# Tuning a minibinder against a cupin domain

The target was a cupin type-2 domain-containing protein from Enterobacterales.

Target sequence: MSQMTALRKVKNLKQEFDLIKEVWSPKVITQTNEYKIIILLADGDFIWHTHKDEDKVFMVIEGELRIDFKDDHVIIKQGEFFVVPKGEESKPSSKELTKLLLIEPIVTNSGQ

Starting binder: MIKEFEIVFRVNGKVDIIADGITWIFPAKELKDDGSVSAYFFKKITRTFLRNGYEVVVKFEQQ

Modelled complex:
Amino acid sequence: MSQMTALRKVKNLKQEFDLIKEVWSPKVITQTNEYKIIILLADGDFIWHTHKDEDKVFMVIEGELRIDFKDDHVIIKQGEFFVVPKGEESKPSSKELTKLLLIEPIVTNSGQ
Amino acid sequence: MIKEFEIVFRVNGKVDIIADGITWIFPAKELKDDGSVSAYFFKKITRTFLRNGYEVVVKFEQQ
Repeated sequence: MSQMTALRKVKNLKQEFDLIKEVWSPKVITQTNEYKIIILLADGDFIWHTHKDEDKVFMVIEGELRIDFKDDHVIIKQGEFFVVPKGEESKPSSKELTKLLLIEPIVTNSGQ
Repeated sequence: MIKEFEIVFRVNGKVDIIADGITWIFPAKELKDDGSVSAYFFKKITRTFLRNGYEVVVKFEQQ
């Protein structure tokens, strides 16, 4: 494991978001042994989906995100975050272009 | 090793794409409408996995 030396790098979210060309297109911007940090642009509706093995943290960097669940919904405003539990079906959407940062744990059996 | 994604036709009228611990859920009726959000993402997601070297496995859920 420690045979590789990683350079110290500071990530700038504005710069990373500027590289995204398409909405609903996740970009992993860093990965540790324990979790991934992902950014994406949201605009309009995504689709219903579920994650089997991991909770997902949704943090709104700019804009506002709605997440629908089967019987409920949440609204996440700039500077707020919400944890979607694993196994929950959800549909995210936004009325305007919204910048999201997601945190996902790395699960060993996901191999994926 | 070759990674796979599954397209599963469910008895409840849904079509699922399953890969990497994620299930994307599409009403089959919406997939028939090429202009729907479901049809757009179904095509985008499948194309993305194919472009990344995944092989497709198609399954039909049985009663």

All structures and outcomes here were computed rather than measured, so read every effect on binding as a prediction.

Trial 1. The binding outlook for I22T with W24Y was likely very negative. In the binder's third strand, Ile22 had rested against target His51, and Trp24 against target Phe46, Ile47 and His49. With smaller, more polar side chains at both positions, the binder could not be placed reliably. Neither swap could be blamed individually.

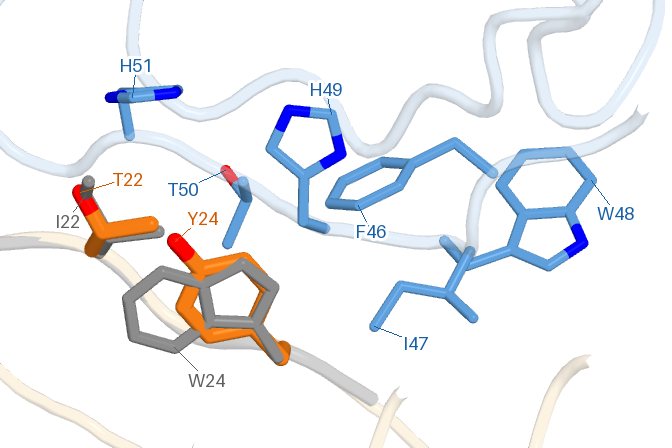
I22T and W24Y near target Phe46, Ile47, His49 and His51, with old side chains in gray, new ones in orange and target residues in blue. Throughout, dashed lines are the polar contacts of just the one model drawn; the description keeps to bonds found in a majority of the models.

Trial 2. The interface with F60Y was likely better than that of the running best, and the swap was kept. It added a hydroxyl in the binder's fourth strand. Neither ring made steady contact with the target, so the contacts did not explain the gain.

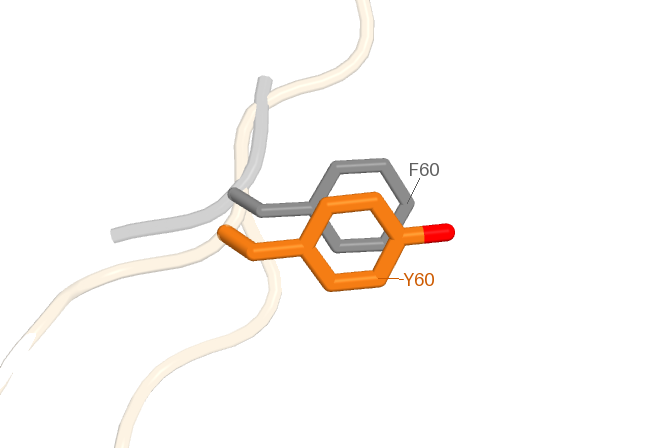
F60Y, with no target residue close enough to be drawn.

Trial 3. The binder was changed by W24Y and S38E, with no net effect predicted, and neither was adopted. Tyr24 still met target Phe46 and Ile47 but no longer reached His49. In the binder's second helix, Ser38 had grazed target Ile47, while Glu38 found no lasting partner.

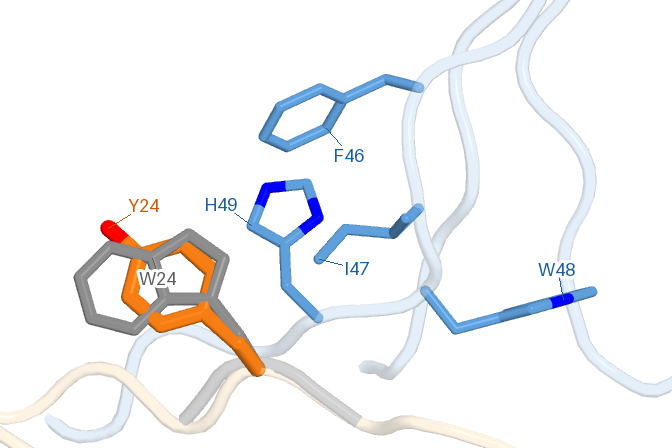
W24Y beside target Phe46, Ile47 and His49.

Trial 4. In the W24Y variant, the binder's modelled hold was far weaker. Without the broad indole against target Phe46, Ile47 and His49, no dependable binding arrangement emerged. This suggested that S38E had offset the same swap in trial 3, though the contacts did not show how.

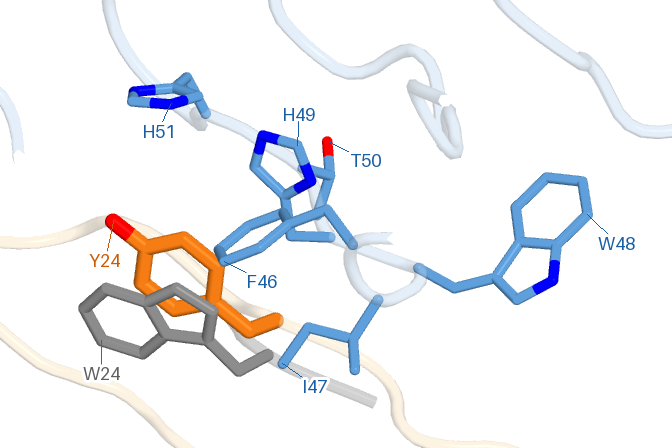
W24Y alongside target Phe46 through His51.

Trial 5. The predicted grip of the T23L and Y54N variant loosened sharply, leaving its position uncertain. Binder Thr23 had formed a backbone hydrogen bond with target Thr50, while Tyr54, in a binder loop, had no steady contact. Threonine's branched side chain favors strands, so leucine may have supported that pairing less well, but the swaps were not separated.

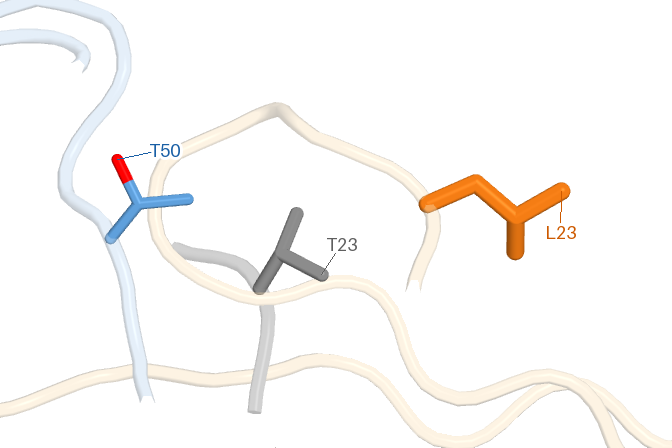
T23L next to target Thr50.

Trial 6. The binder with M1E and I22T was a weaker predicted hit than the running best. Its first residue made no steady contact in either form. Thr22 stayed against target His51 and added a hydrogen bond to it, and binder Lys44 gained one to the backbone of target Val23. Extra hydrogen bonds did not add up to a better design.

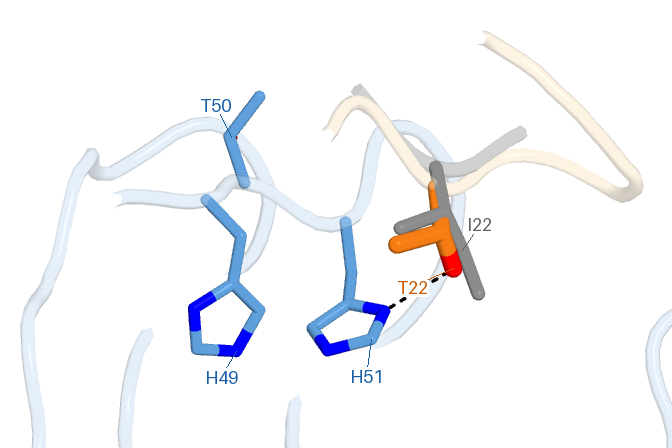
I22T near target His49, Thr50 and His51.

Trial 7. The binding outlook for A39D was likely very poor. Ala39, in the binder's second helix, had no regular target partner, yet the variant could not be positioned with confidence. Aspartate is charged and a poor helix former, so it may have disturbed the binder's own fold.

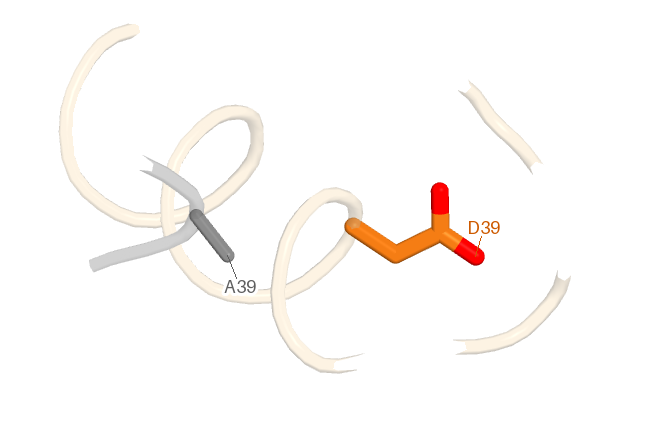
A39D, with no target residue within drawing range.

Trial 8. The interface with I22T alone was likely far worse than that of the running best. Thr22 again touched and hydrogen-bonded to target His51, but the binder shifted. Isoleucine's larger nonpolar surface probably seated the strand better. By comparison, M1E seemed to have softened the loss in trial 6.

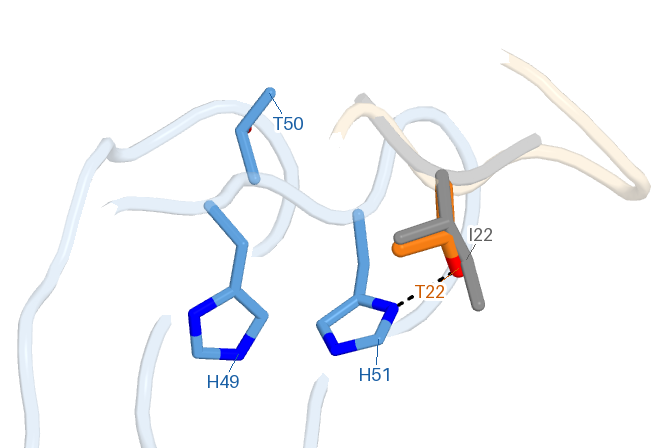
I22T beside target His49 through His51.

Trial 9. The binder was changed by V37F, and a large predicted impairment followed. Val37, in the second helix, had nestled against target Asp45. Phenylalanine left no reliable placement, perhaps because its ring was too bulky for the space.

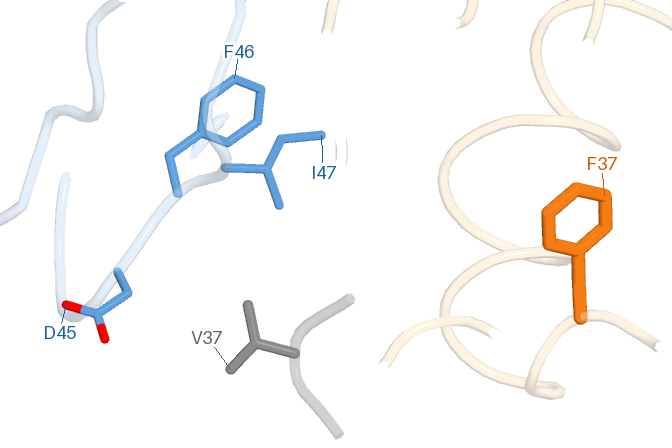
V37F near target Asp45, Phe46 and Ile47.

Trial 10. In the F26L variant, the computed hold was much weaker. Phe26, in the binder's third strand, had leaned on target Ile47, and with leucine the complex became uncertain. Simply remaining hydrophobic was apparently not enough in this design.

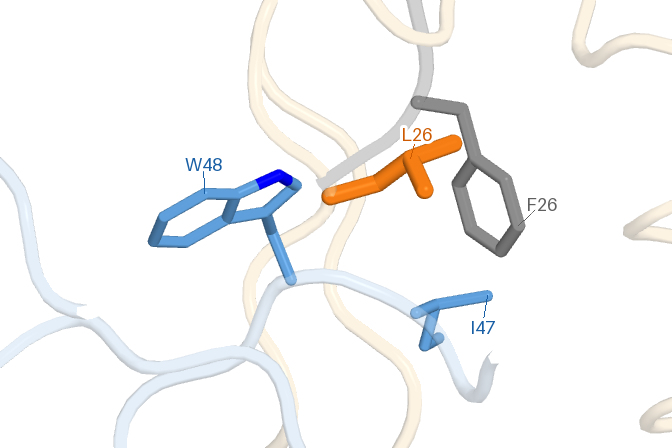
F26L beside target Ile47 and Trp48.

Trial 11. The modelled grip of the K44R variant tightened, and the swap joined F60Y in the running best. Lys44, on the second helix, had formed a salt bridge with target Glu22. Arginine kept the bridge, lay against Glu22 and hydrogen-bonded to the backbone of target Val23 and Trp24. Its flat guanidinium group has several donors, which probably let it engage the acid and the loop backbone together.

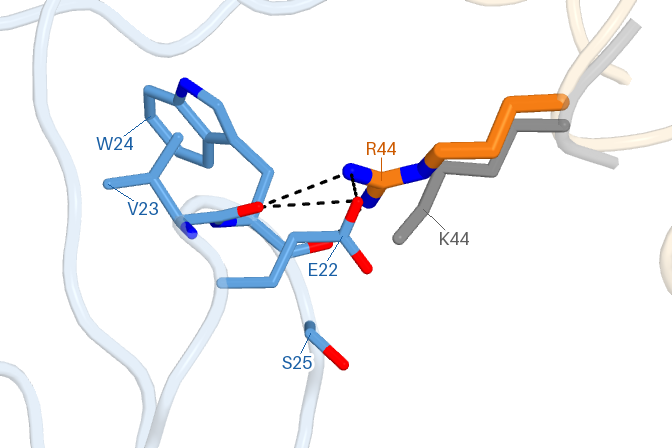
K44R with target Glu22, Val23 and Trp24.

Trial 12. The binder with W24Y and A39D was a far weaker predicted hit. Tyr24 kept target Ile47 but lost Phe46 and His49, and Asp39, like alanine, had no steady partner. Each swap had done badly alone, so either could have contributed.

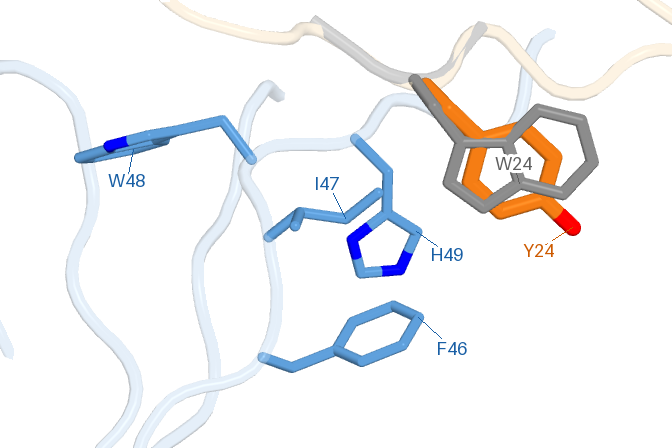
W24Y near target Phe46 through His49.

Trial 13. The binding outlook for F26I was likely strongly negative. Ile26 still met target Ile47, but the binder moved. Its Thr23 traded a backbone bond with target Thr50 for one with Lys52, its Gly21 lost the bond to Lys52, and its Ile22 left target His51 for Glu54. The strand appeared to have slipped out of register.

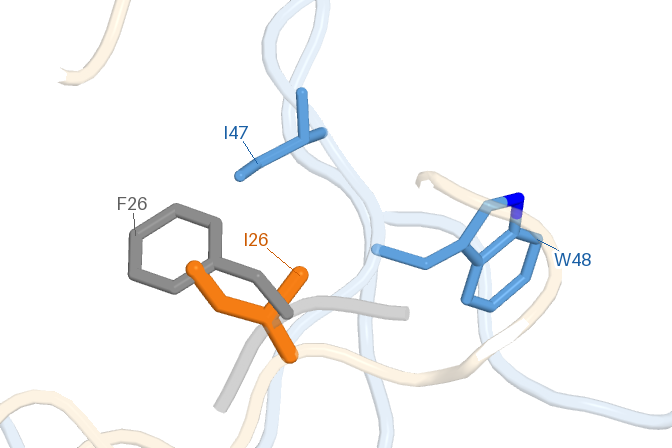
F26I next to target Ile47 and Trp48.

Trial 14. The interface with R44Y was likely much worse than that of the running best, and no trustworthy placement remained. Tyrosine lacks arginine's charge for target Glu22 and its multiple donors for the neighboring backbone, which plausibly explained the loss.

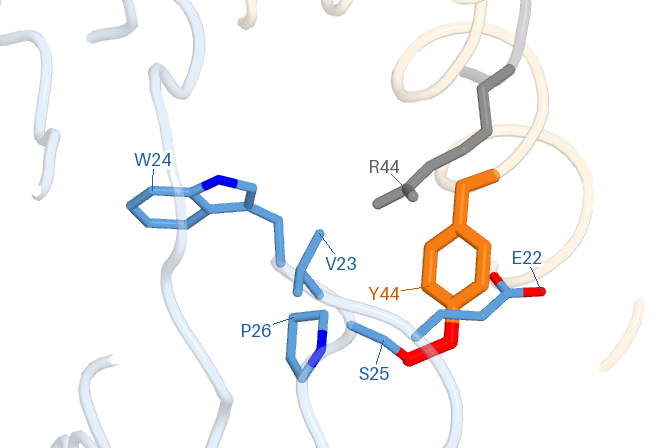
R44Y alongside target Glu22 through Pro26.

Trial 15. The binder was changed by I45E, and predicted binding suffered badly. Ile45, in the second helix, had only brushed target Ile47, and Glu45 only brushed target Phe46. The cost may have come from putting a charge beside this hydrophobic patch.

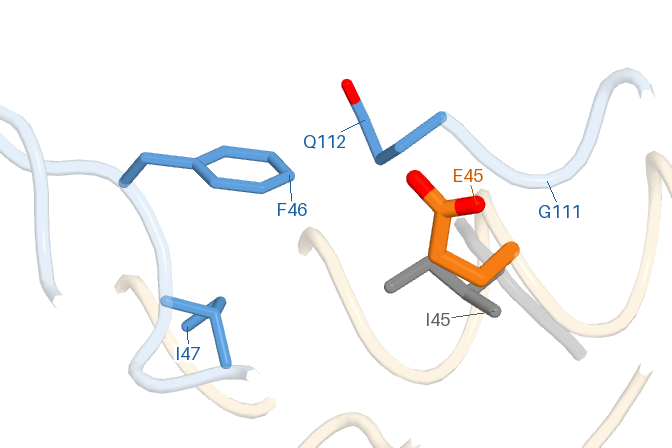
I45E near target Phe46, Ile47, Gly111 and Gln112.

Trial 16. In the R44Q variant, the expected hold was far weaker, with no well-defined complex. Glutamine can donate hydrogen bonds, but it is shorter than arginine and cannot form a salt bridge with target Glu22. Like tyrosine, it pointed to a need for positive charge here.

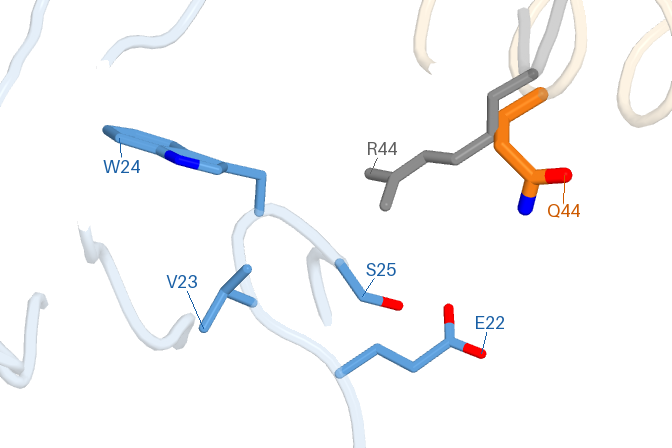
R44Q with target Glu22, Val23 and Trp24.

Trial 17. The predicted grip of the W24Y and D34P variant tightened, and both swaps were carried forward. Tyr24 held target Phe46 and Ile47 while giving up His49, and binder loop position 34 had no steady contact before or after. Proline may have stiffened that loop usefully, but it was never tried alone, and the contacts did not account for the gain.

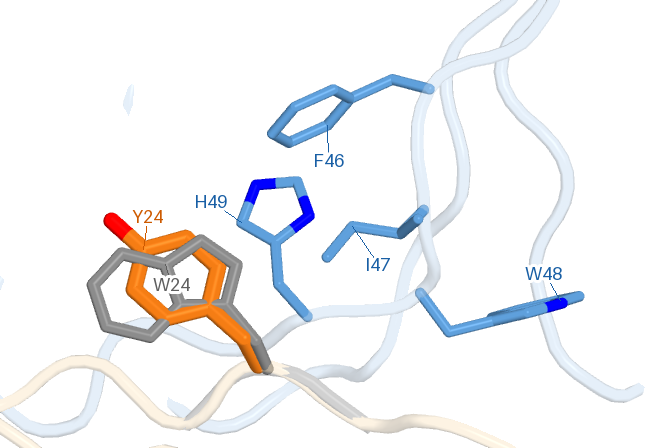
W24Y beside target Phe46, Ile47, Trp48 and His49.

Trial 18. The binder with F26I was now predicted to be a hit comparable to the running best, which stayed unchanged. Isoleucine touched target Ile47, as phenylalanine had. The contrast with trial 13 suggested that W24Y and D34P, singly or together, had made this position more tolerant.

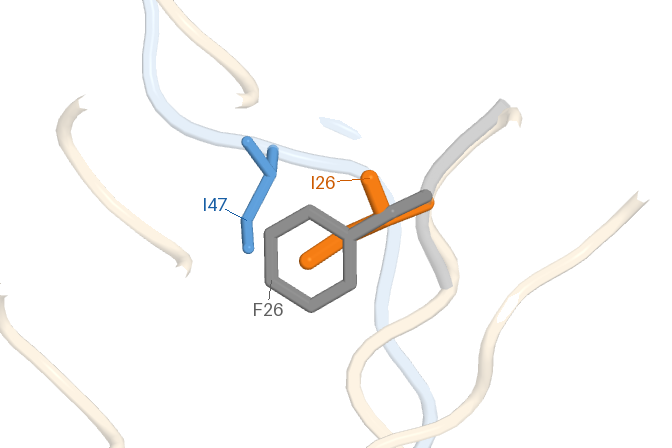
F26I against target Ile47.

Trial 19. The binding outlook for F41L was likely very negative. From the second helix, Phe41 had spanned target Trp24, Phe46 and Ile47. Leucine reached only Phe46, and binder Arg44 lost its close packing against target Glu22. The larger ring probably served to link the two target loops.

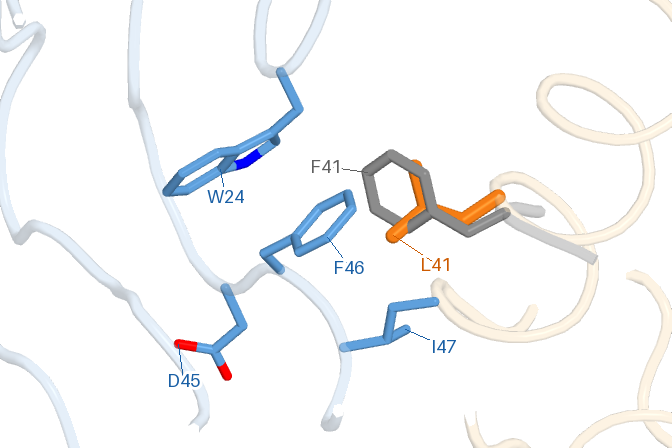
F41L among target Trp24, Asp45, Phe46 and Ile47.

The best design overall came from trial 17 and carried W24Y, D34P, K44R and F60Y. It was predicted to be far better than the start, with a confidently modelled interface.

Final binder: MIKEFEIVFRVNGKVDIIADGITYIFPAKELKDPGSVSAYFFKRITRTFLRNGYEVVVKYEQQ

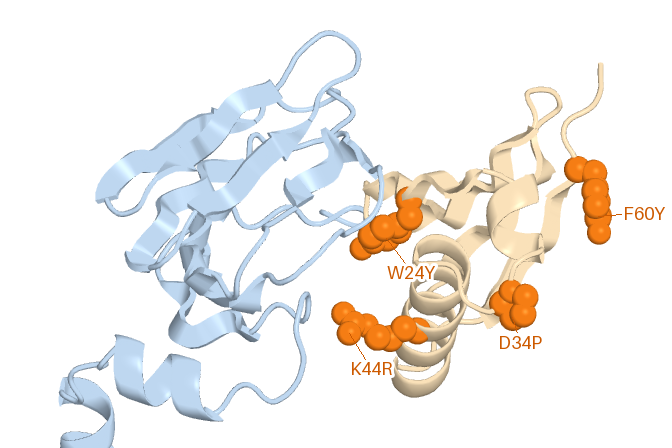
The final complex, with the target in pale blue, the binder in pale orange and side chains that differ from the start as orange spheres.

Against this target, the predictions favor a strand and a helix working together. On the strand side, binder Gly21, Thr23 and Ile25 made backbone hydrogen bonds with target Lys52, Thr50 and Trp48, respectively, and Ile25 also lay against target Trp48 and Glu89. The preferred side chains were isoleucine at 22 for target His51, an aromatic ring at 24 for target Phe46 and Ile47, and phenylalanine at 26 for target Ile47. Tyrosine at 24 and isoleucine at 26 were tolerated only alongside certain other swaps.

On the helix, the predictions favor compact Val37 beside target Asp45, Tyr40 hydrogen-bonded to target Glu22, and aromatic Phe41 across target Trp24, Phe46 and Ile47. Position 44 did best with arginine, which engaged both target Glu22 and the adjoining backbone. Binder Tyr60 and Pro34 also belonged to the best design despite making no steady contact. The predictions argue against threonine at 22, a bulky ring at 37, leucine at 26 or 41, a neutral residue at 44, and acids at 39 or 45.